# Fitting a nanobody to a DUF2199 protein, substitution by substitution

How does a binder cover a surface where oily and charged side chains lie side by side? Burying leucines and aromatic rings is usually favorable, but a charge stripped of its water needs a partner in return. That was the problem posed by this site on a DUF2199 domain-containing protein from Labilithrix.

The target: MAFRCTACDADHEALPDLGMRAPDPYLAVPEDERAARTTFSEDRCTVEDDDGVHYFVRGVLYIPIHGQDEPFGLGVWVSQSRTNYERYERNEDMEPTFGWLVNRIGHYAEDTLLLKTRVHFHGGTSRPTFELEPTAHPLALDQRCGISLARAWEIVHRYLPN

The starting nanobody: QVQLVESGGGLVQAGDSLRLACAASGITSSIKSMGWFRQAPGKEREYIARIYWPFGIPYYADSVKGRYTISRDNAKNTAYLQMNSLKPEDTANYYCAAQTFSSPPGPRYSFDYWGQGTQVTVSS

Predicted starting complex, target first:
Amino acid sequence: MAFRCTACDADHEALPDLGMRAPDPYLAVPEDERAARTTFSEDRCTVEDDDGVHYFVRGVLYIPIHGQDEPFGLGVWVSQSRTNYERYERNEDMEPTFGWLVNRIGHYAEDTLLLKTRVHFHGGTSRPTFELEPTAHPLALDQRCGISLARAWEIVHRYLPN
Amino acid sequence: QVQLVESGGGLVQAGDSLRLACAASGITSSIKSMGWFRQAPGKEREYIARIYWPFGIPYYADSVKGRYTISRDNAKNTAYLQMNSLKPEDTANYYCAAQTFSSPPGPRYSFDYWGQGTQVTVSS
């Protein structure tokens, strides 16, 4: 069913996925240092600094949409321990882990960096999913309470042209 | 309970560089991020830069992007602000600030602890 978007004043038929291309620690590495200090793929990233190596995985933070069967999905990055990163790399069965959200999501006035997540691994080619710790942060509230479809499209238009 | 002490301010000429330091003490493991602000006489306090501590992720205000670099030394619990190509309009009192993991969510730059400031004066 088409939806009249208030952000761009156009009709939309389906909500696109929104995703962060890389973890913010990766983006903080100067471009001429990235080959020496980082590894980076679609789903995994490492960053070396003076404290050692840091490990990140990409997954989806789902937010319910009121009146819809399909949630709003945010592709974001979280930290992992070396041990858990390596187990994920080997496609092992994993109990849920913890990770810190390492993207600043710009449509939230309160910054989203270092929000605590519970990380669920699904095996095979499925990306991990993230469940925010139930705090008063607006992103955590949105995940618990859901958002309107209009709000979901408003968010998408801040990151994508019409 | 975090205490912040700034150092490195002084009088310099336009075009010079300065490096400010902010040493943290107390319960430094609680620090989520550290930032720098400045205040010129008769003006409101201006956000300059912030660094998120665990992964060293820096952010800058547009007014200083490309001229200033924020960094941190985890072993010394110290944040640094390297200021290059200084201009007379950079003259201000520079404040260090710290946000902790226990800070409640806020709509803007919310910092719990503040230093006393260090003066930077840039002559033409």

All structures and binding effects here were computed, not measured, and may be mistaken. Numbering runs sequentially along each chain, without an antibody scheme.

At the outset, the nanobody's CDR2 loop lay across this mixed surface, with further contacts from CDR1, CDR3 and the framework. Each design was made from, and compared with, the best so far, which we'll call the reference.

## 1. Y52V

We began in CDR2 with Y52V, which was predicted to destabilize the complex. The tyrosine had hydrogen-bonded to target R104 and D111 while resting against L113 and L114. Valine, short and without a hydroxyl, reached only L114, and binder K32 also lost its hydrogen bond to the target's L113 backbone. Those missing polar contacts probably explained the cost.

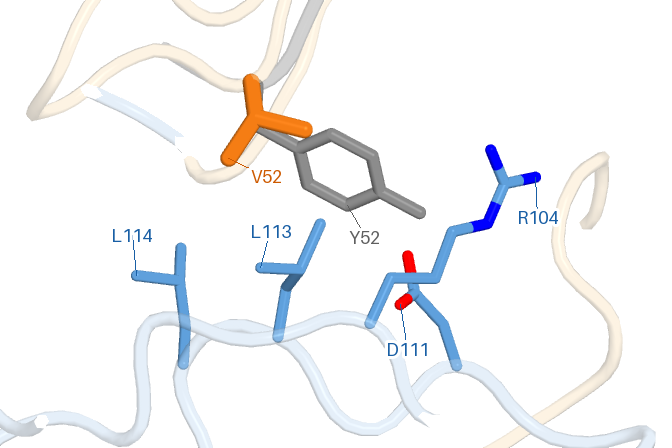
Y52V beside target R104, D111, L113 and L114, with the old side chain gray, the new one orange and target residues blue. Dashes in these pictures mark polar contacts in a single prediction; a bond that most other predictions lack is treated as absent in the text.

## 2. F101M

F101M, in CDR3, was expected to leave affinity about unchanged. Phenylalanine had leaned on target W100 and L114, whereas methionine only grazed them. Close packing here apparently mattered little, but with nothing gained, F101 stayed.

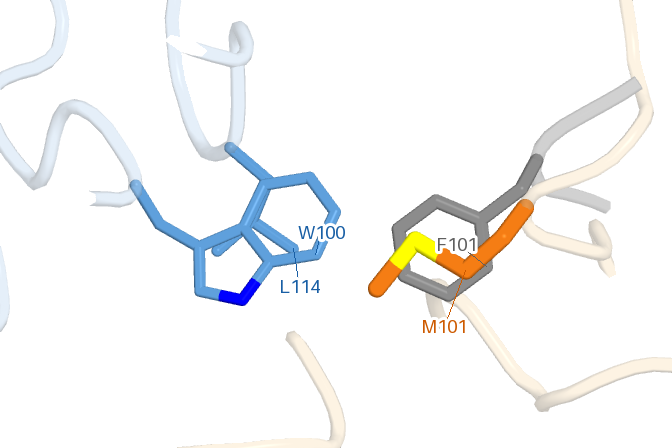
F101M with target W100 and L114.

## 3. Y52M

Back in CDR2, Y52M was expected to reduce affinity. Methionine preserved the contacts with target L113 and L114, but not the hydrogen bonds to R104 and D111. Covering the leucines, it seemed, did not make up for withdrawing a partner from those charges.

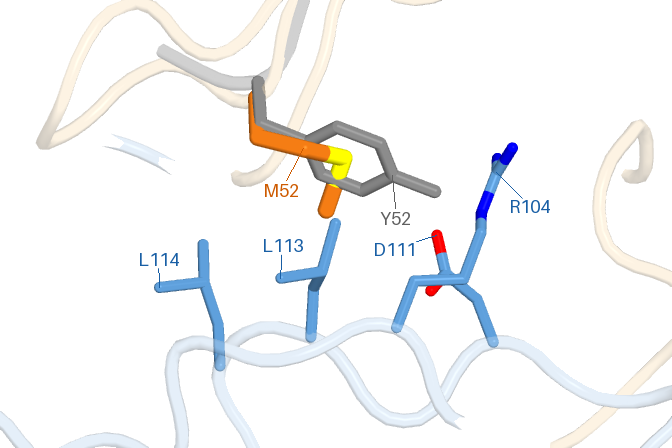
Y52M with target R104, D111, L113 and L114.

## 4. Y52S+Y59R

The CDR2 pair Y52S+Y59R was predicted to destabilize the complex severely. Beyond the contacts of binder Y52, this put at stake those of Y59, which had hydrogen-bonded to target D24 and lain against R104 and L113. The variant could not be placed reliably, so its contacts were unknown. Serine may have left a gap, and arginine may have repelled target R104, but we could not separate their effects.

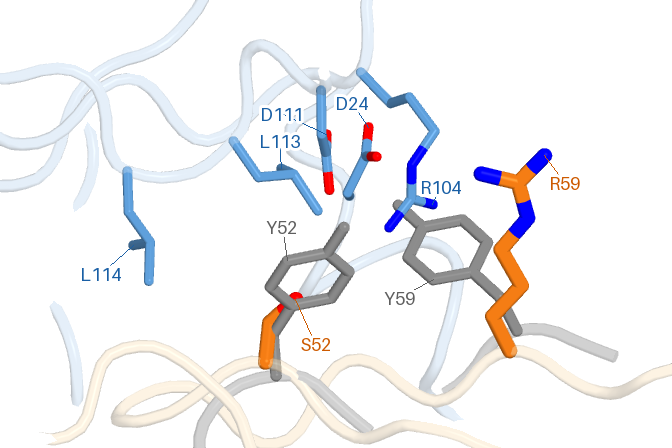
Y52S+Y59R with target D24, R104, D111, L113 and L114.

## 5. P54A

P54A, also in CDR2, was expected neither to help nor to hurt. Alanine touched target L114 just as proline had, suggesting that the rigid ring was dispensable. The reference kept its proline.

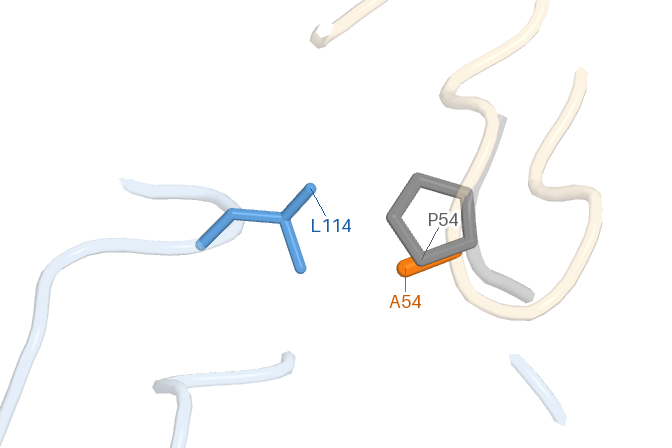
P54A next to target L114.

## 6. F55S

One residue along, F55S was expected to reduce affinity sharply. The phenylalanine had nestled among target P25, H54, F56, S79, V102 and L114, a largely nonpolar pocket. With serine, no dependable binding arrangement emerged. A small, polar side chain presumably could not replace the surface that the ring had buried.

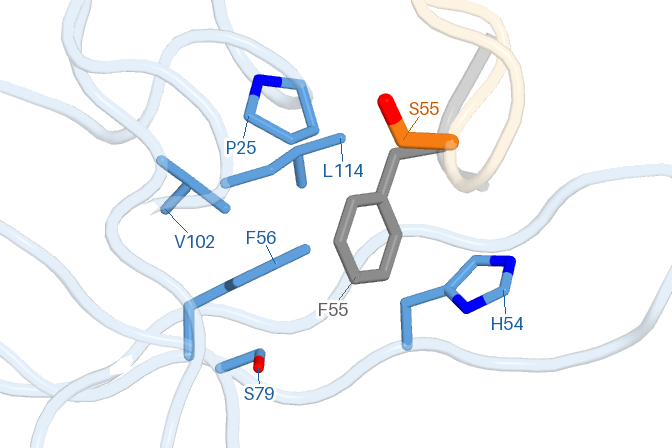
F55S laid onto the earlier design's pose, with target P25, H54, F56, S79, V102 and L114.

## 7. G106N

For G106N in CDR3, the prediction was essentially unchanged stability. Glycine and asparagine alike only brushed target E110, so the added amide appeared to find no useful partner. Glycine remained.

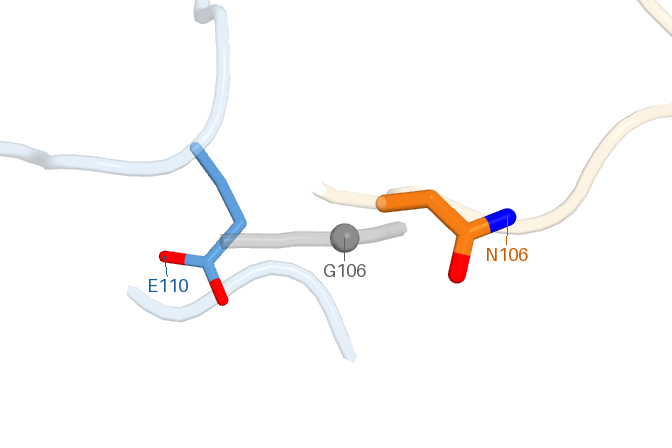
G106N near target E110.

## 8. G56S

G56S, in CDR2, was predicted to stabilize the complex. Glycine had made no lasting contact, while serine hydrogen-bonded to target D49. A hydroxyl is a natural donor for a carboxylate, which plausibly accounted for the gain. This design became the reference.

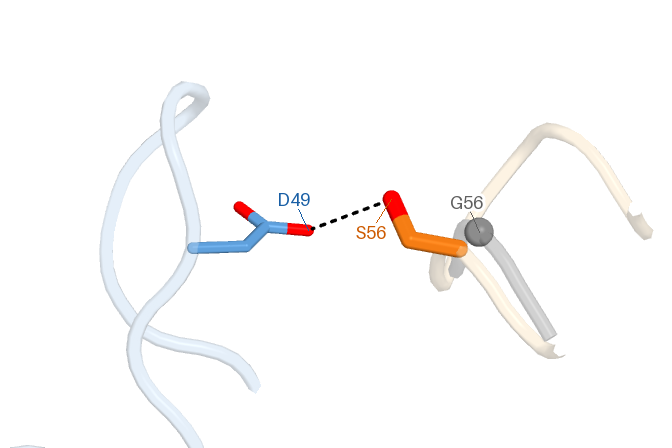
G56S with target D49.

## 9. S56L+P105Y

Combining CDR2 and CDR3 substitutions, S56L+P105Y was expected to hurt. Leucine replaced the hydrogen bond to target D49 with a greasy contact against that acid. Tyrosine kept proline's contact with target H137 and also reached L115 and T135. The lost hydrogen bond was one suspect and the loss of proline's stiffness another, since neither substitution was tried alone.

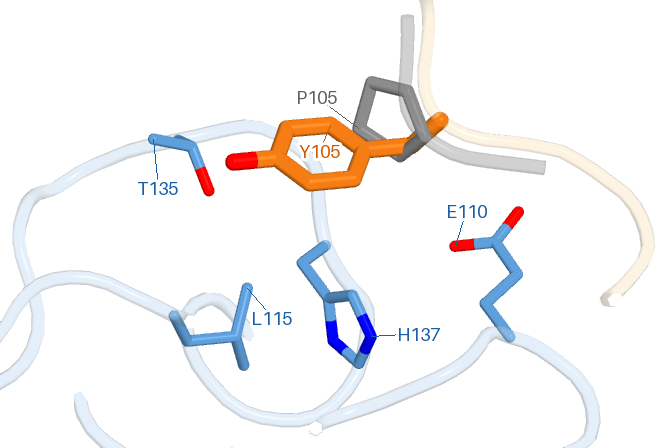
P105Y with target E110, L115, T135 and H137.

## 10. F55P

With F55P in CDR2, the complex was predicted to be greatly destabilized. In the reference, the ring occupied its pocket and now touched target W100 too; with proline, the nanobody's position became uncertain. Proline is nonpolar, but it was probably too compact for the pocket, and it may also have distorted the loop.

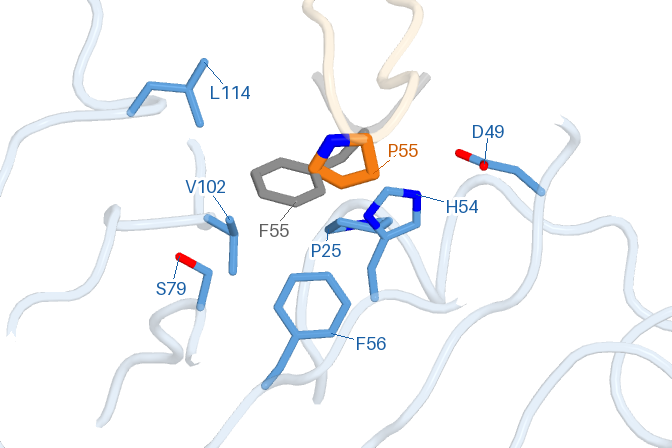
F55P with target P25, D49, H54, F56, S79, V102 and L114.

## 11. Y52V+R108D

Y52V+R108D, spanning CDR2 and CDR3, was expected to enhance affinity. Valine again gave up the hydrogen bonds to target R104 and D111 and retained L114. But consider the charges: binder R108 had sat near target R104, positive against positive, and aspartate turned that encounter into a salt bridge, despite lying near target D111. Binder G106 also gained a backbone-to-backbone hydrogen bond with D111.

Y52V alone had been predicted to hurt, so the charge reversal was the likelier source of the gain, perhaps by giving those target residues new partners. Still, R108D was never tried alone, and the reference had changed in between. Both substitutions were carried forward.

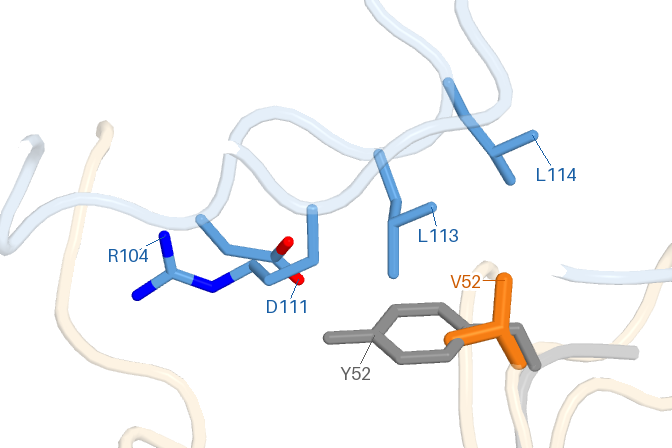
Y52V shown against target R104, D111, L113 and L114.

## 12. P58I

The CDR2 substitution P58I was predicted to destabilize the complex. Proline had sat against A28 in a target helix, and isoleucine, though larger, scarcely reached it. Proline may have supplied both a close fit and a useful backbone shape.

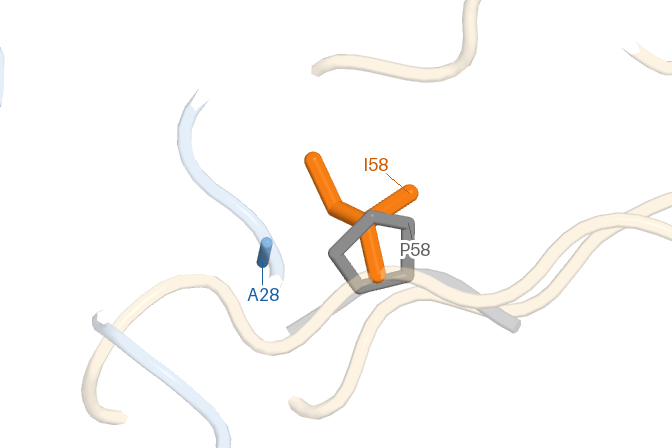
P58I beside target A28.

## 13. F55L

F55L, again in CDR2, was expected to hurt badly. Where phenylalanine had filled the pocket around target F56 and V102, leucine yielded no trustworthy placement of the nanobody. Hydrophobicity alone therefore seemed insufficient; the size and flatness of the ring probably counted too.

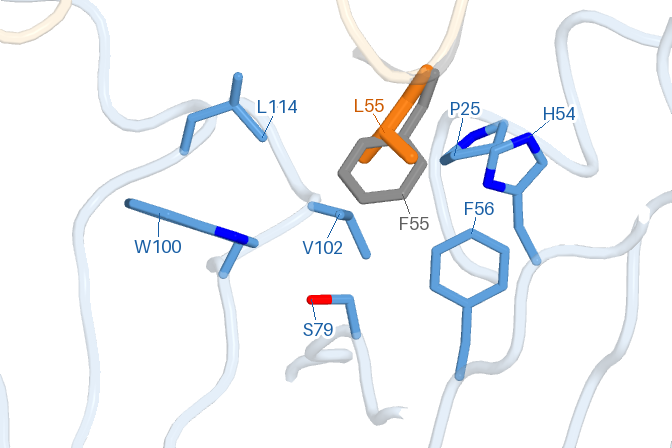
F55L with target P25, H54, F56, S79, W100, V102 and L114.

## 14. K32I

In CDR1, K32I was predicted to destabilize the complex strongly. Lysine had donated a hydrogen bond to the backbone of target L113 while lying along L114. Branched isoleucine has neither that reach nor a side-chain donor, a plausible explanation, although the modelled complex was too uncertain to show new contacts.

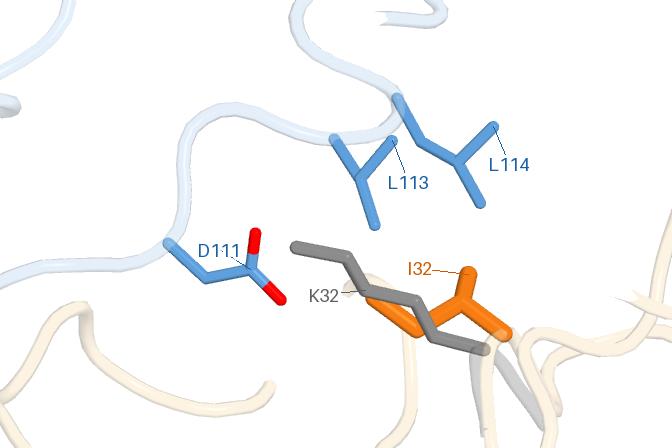
K32I with target D111, L113 and L114.

## 15. P54K

Returning to CDR2, we came to P54K, which was expected to enhance affinity. Lysine kept proline's contact with target L114 and extended to W100. Since alanine had made no appreciable difference earlier, the benefit probably came from the long side chain meeting the tryptophan, more than from removing proline. K54 joined the reference.

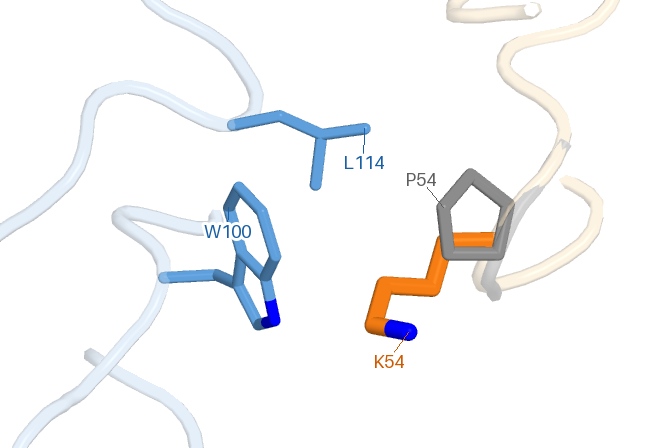
P54K with target W100 and L114.

## 16. P107S+S110A

Together, the CDR3 substitutions P107S+S110A were expected to reduce affinity. Serine, like proline before it, only skimmed target A109, and binder position 110 had no persistent contact either way. The contacts did not explain this result, and the reference stood.

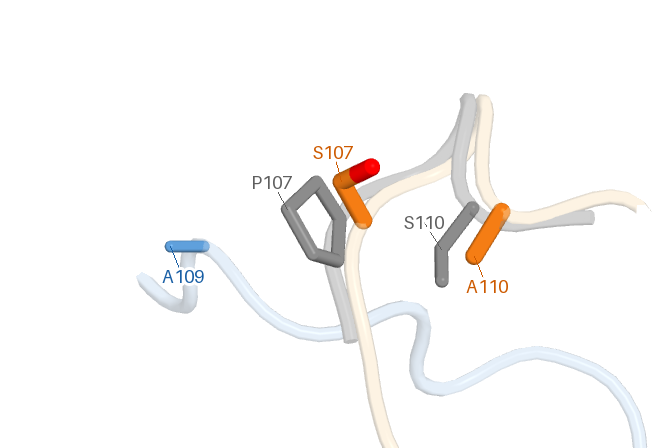
P107S+S110A near target A109.

## 17. K32Y

K32Y, in CDR1, was predicted to destabilize the complex. Tyrosine stayed against target L114 but hydrogen-bonded to D111 instead of the L113 backbone. Elsewhere, binder I57 gained contact with target L113, while binder F101 lost target W100 and binder P105 lost target E110 and H137. The bulky ring may have nudged CDR3 away, with its hydroxyl perhaps making the penalty milder than isoleucine's. Lysine was retained.

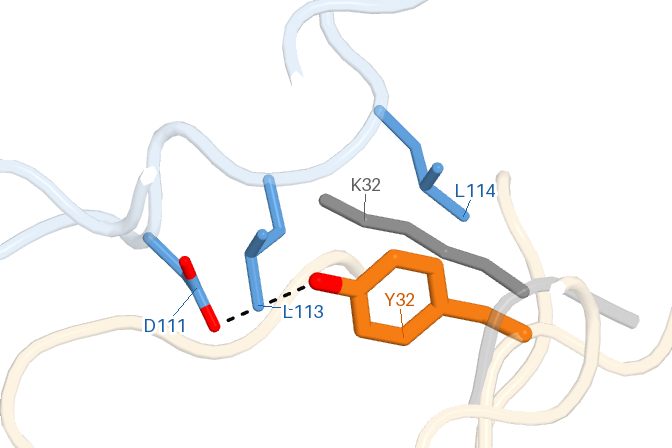
K32Y with target D111, L113 and L114.

## What this target asked of a binder

The best overall was design 15, carrying Y52V+P54K+G56S+R108D. It was predicted to form a far more stable complex than the starting nanobody, with a confidently modelled interface.

Its sequence: QVQLVESGGGLVQAGDSLRLACAASGITSSIKSMGWFRQAPGKEREYIARIVWKFSIPYYADSVKGRYTISRDNAKNTAYLQMNSLKPEDTANYYCAAQTFSSPPGPDYSFDYWGQGTQVTVSS

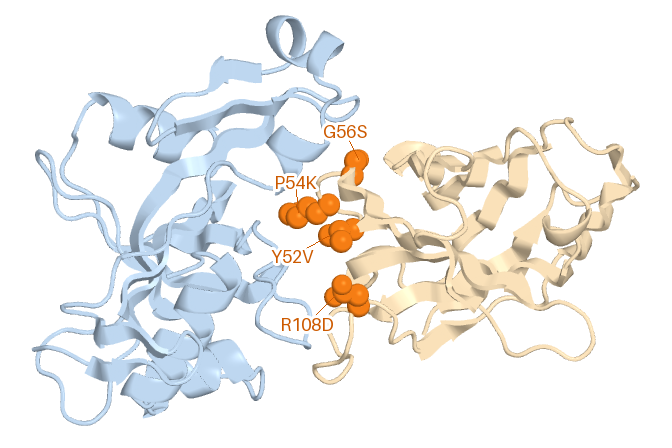
The whole final complex, with the target pale blue, the binder pale orange and the side chains of Y52V+P54K+G56S+R108D as orange spheres.

Above all, the predictions favored phenylalanine at binder position 55, filling the nonpolar pocket, and lysine at 32, reaching the target's L113 backbone. Around these, they favored a lysine at 54 long enough to meet target W100, and proline at 58 against target A28. Serine was preferred to glycine at 56, although its hydrogen bond was not evident in the final model, where framework R72 paired with target D49, D50 and D51.

They also favored giving target R104 and D111 polar partners, either through tyrosine at binder position 52 or, better, through the V52 and D108 combination with its salt bridge and neighboring backbone bond. Binder positions 101 and 106 tolerated the substitutions tried.

What the predictions argued against was trading the ring at 55 for something smaller, even something hydrophobic, replacing the lysine at 32 with a branched or bulky residue, and removing the hydrogen bonds at 52 without offering the target's charges anything in return.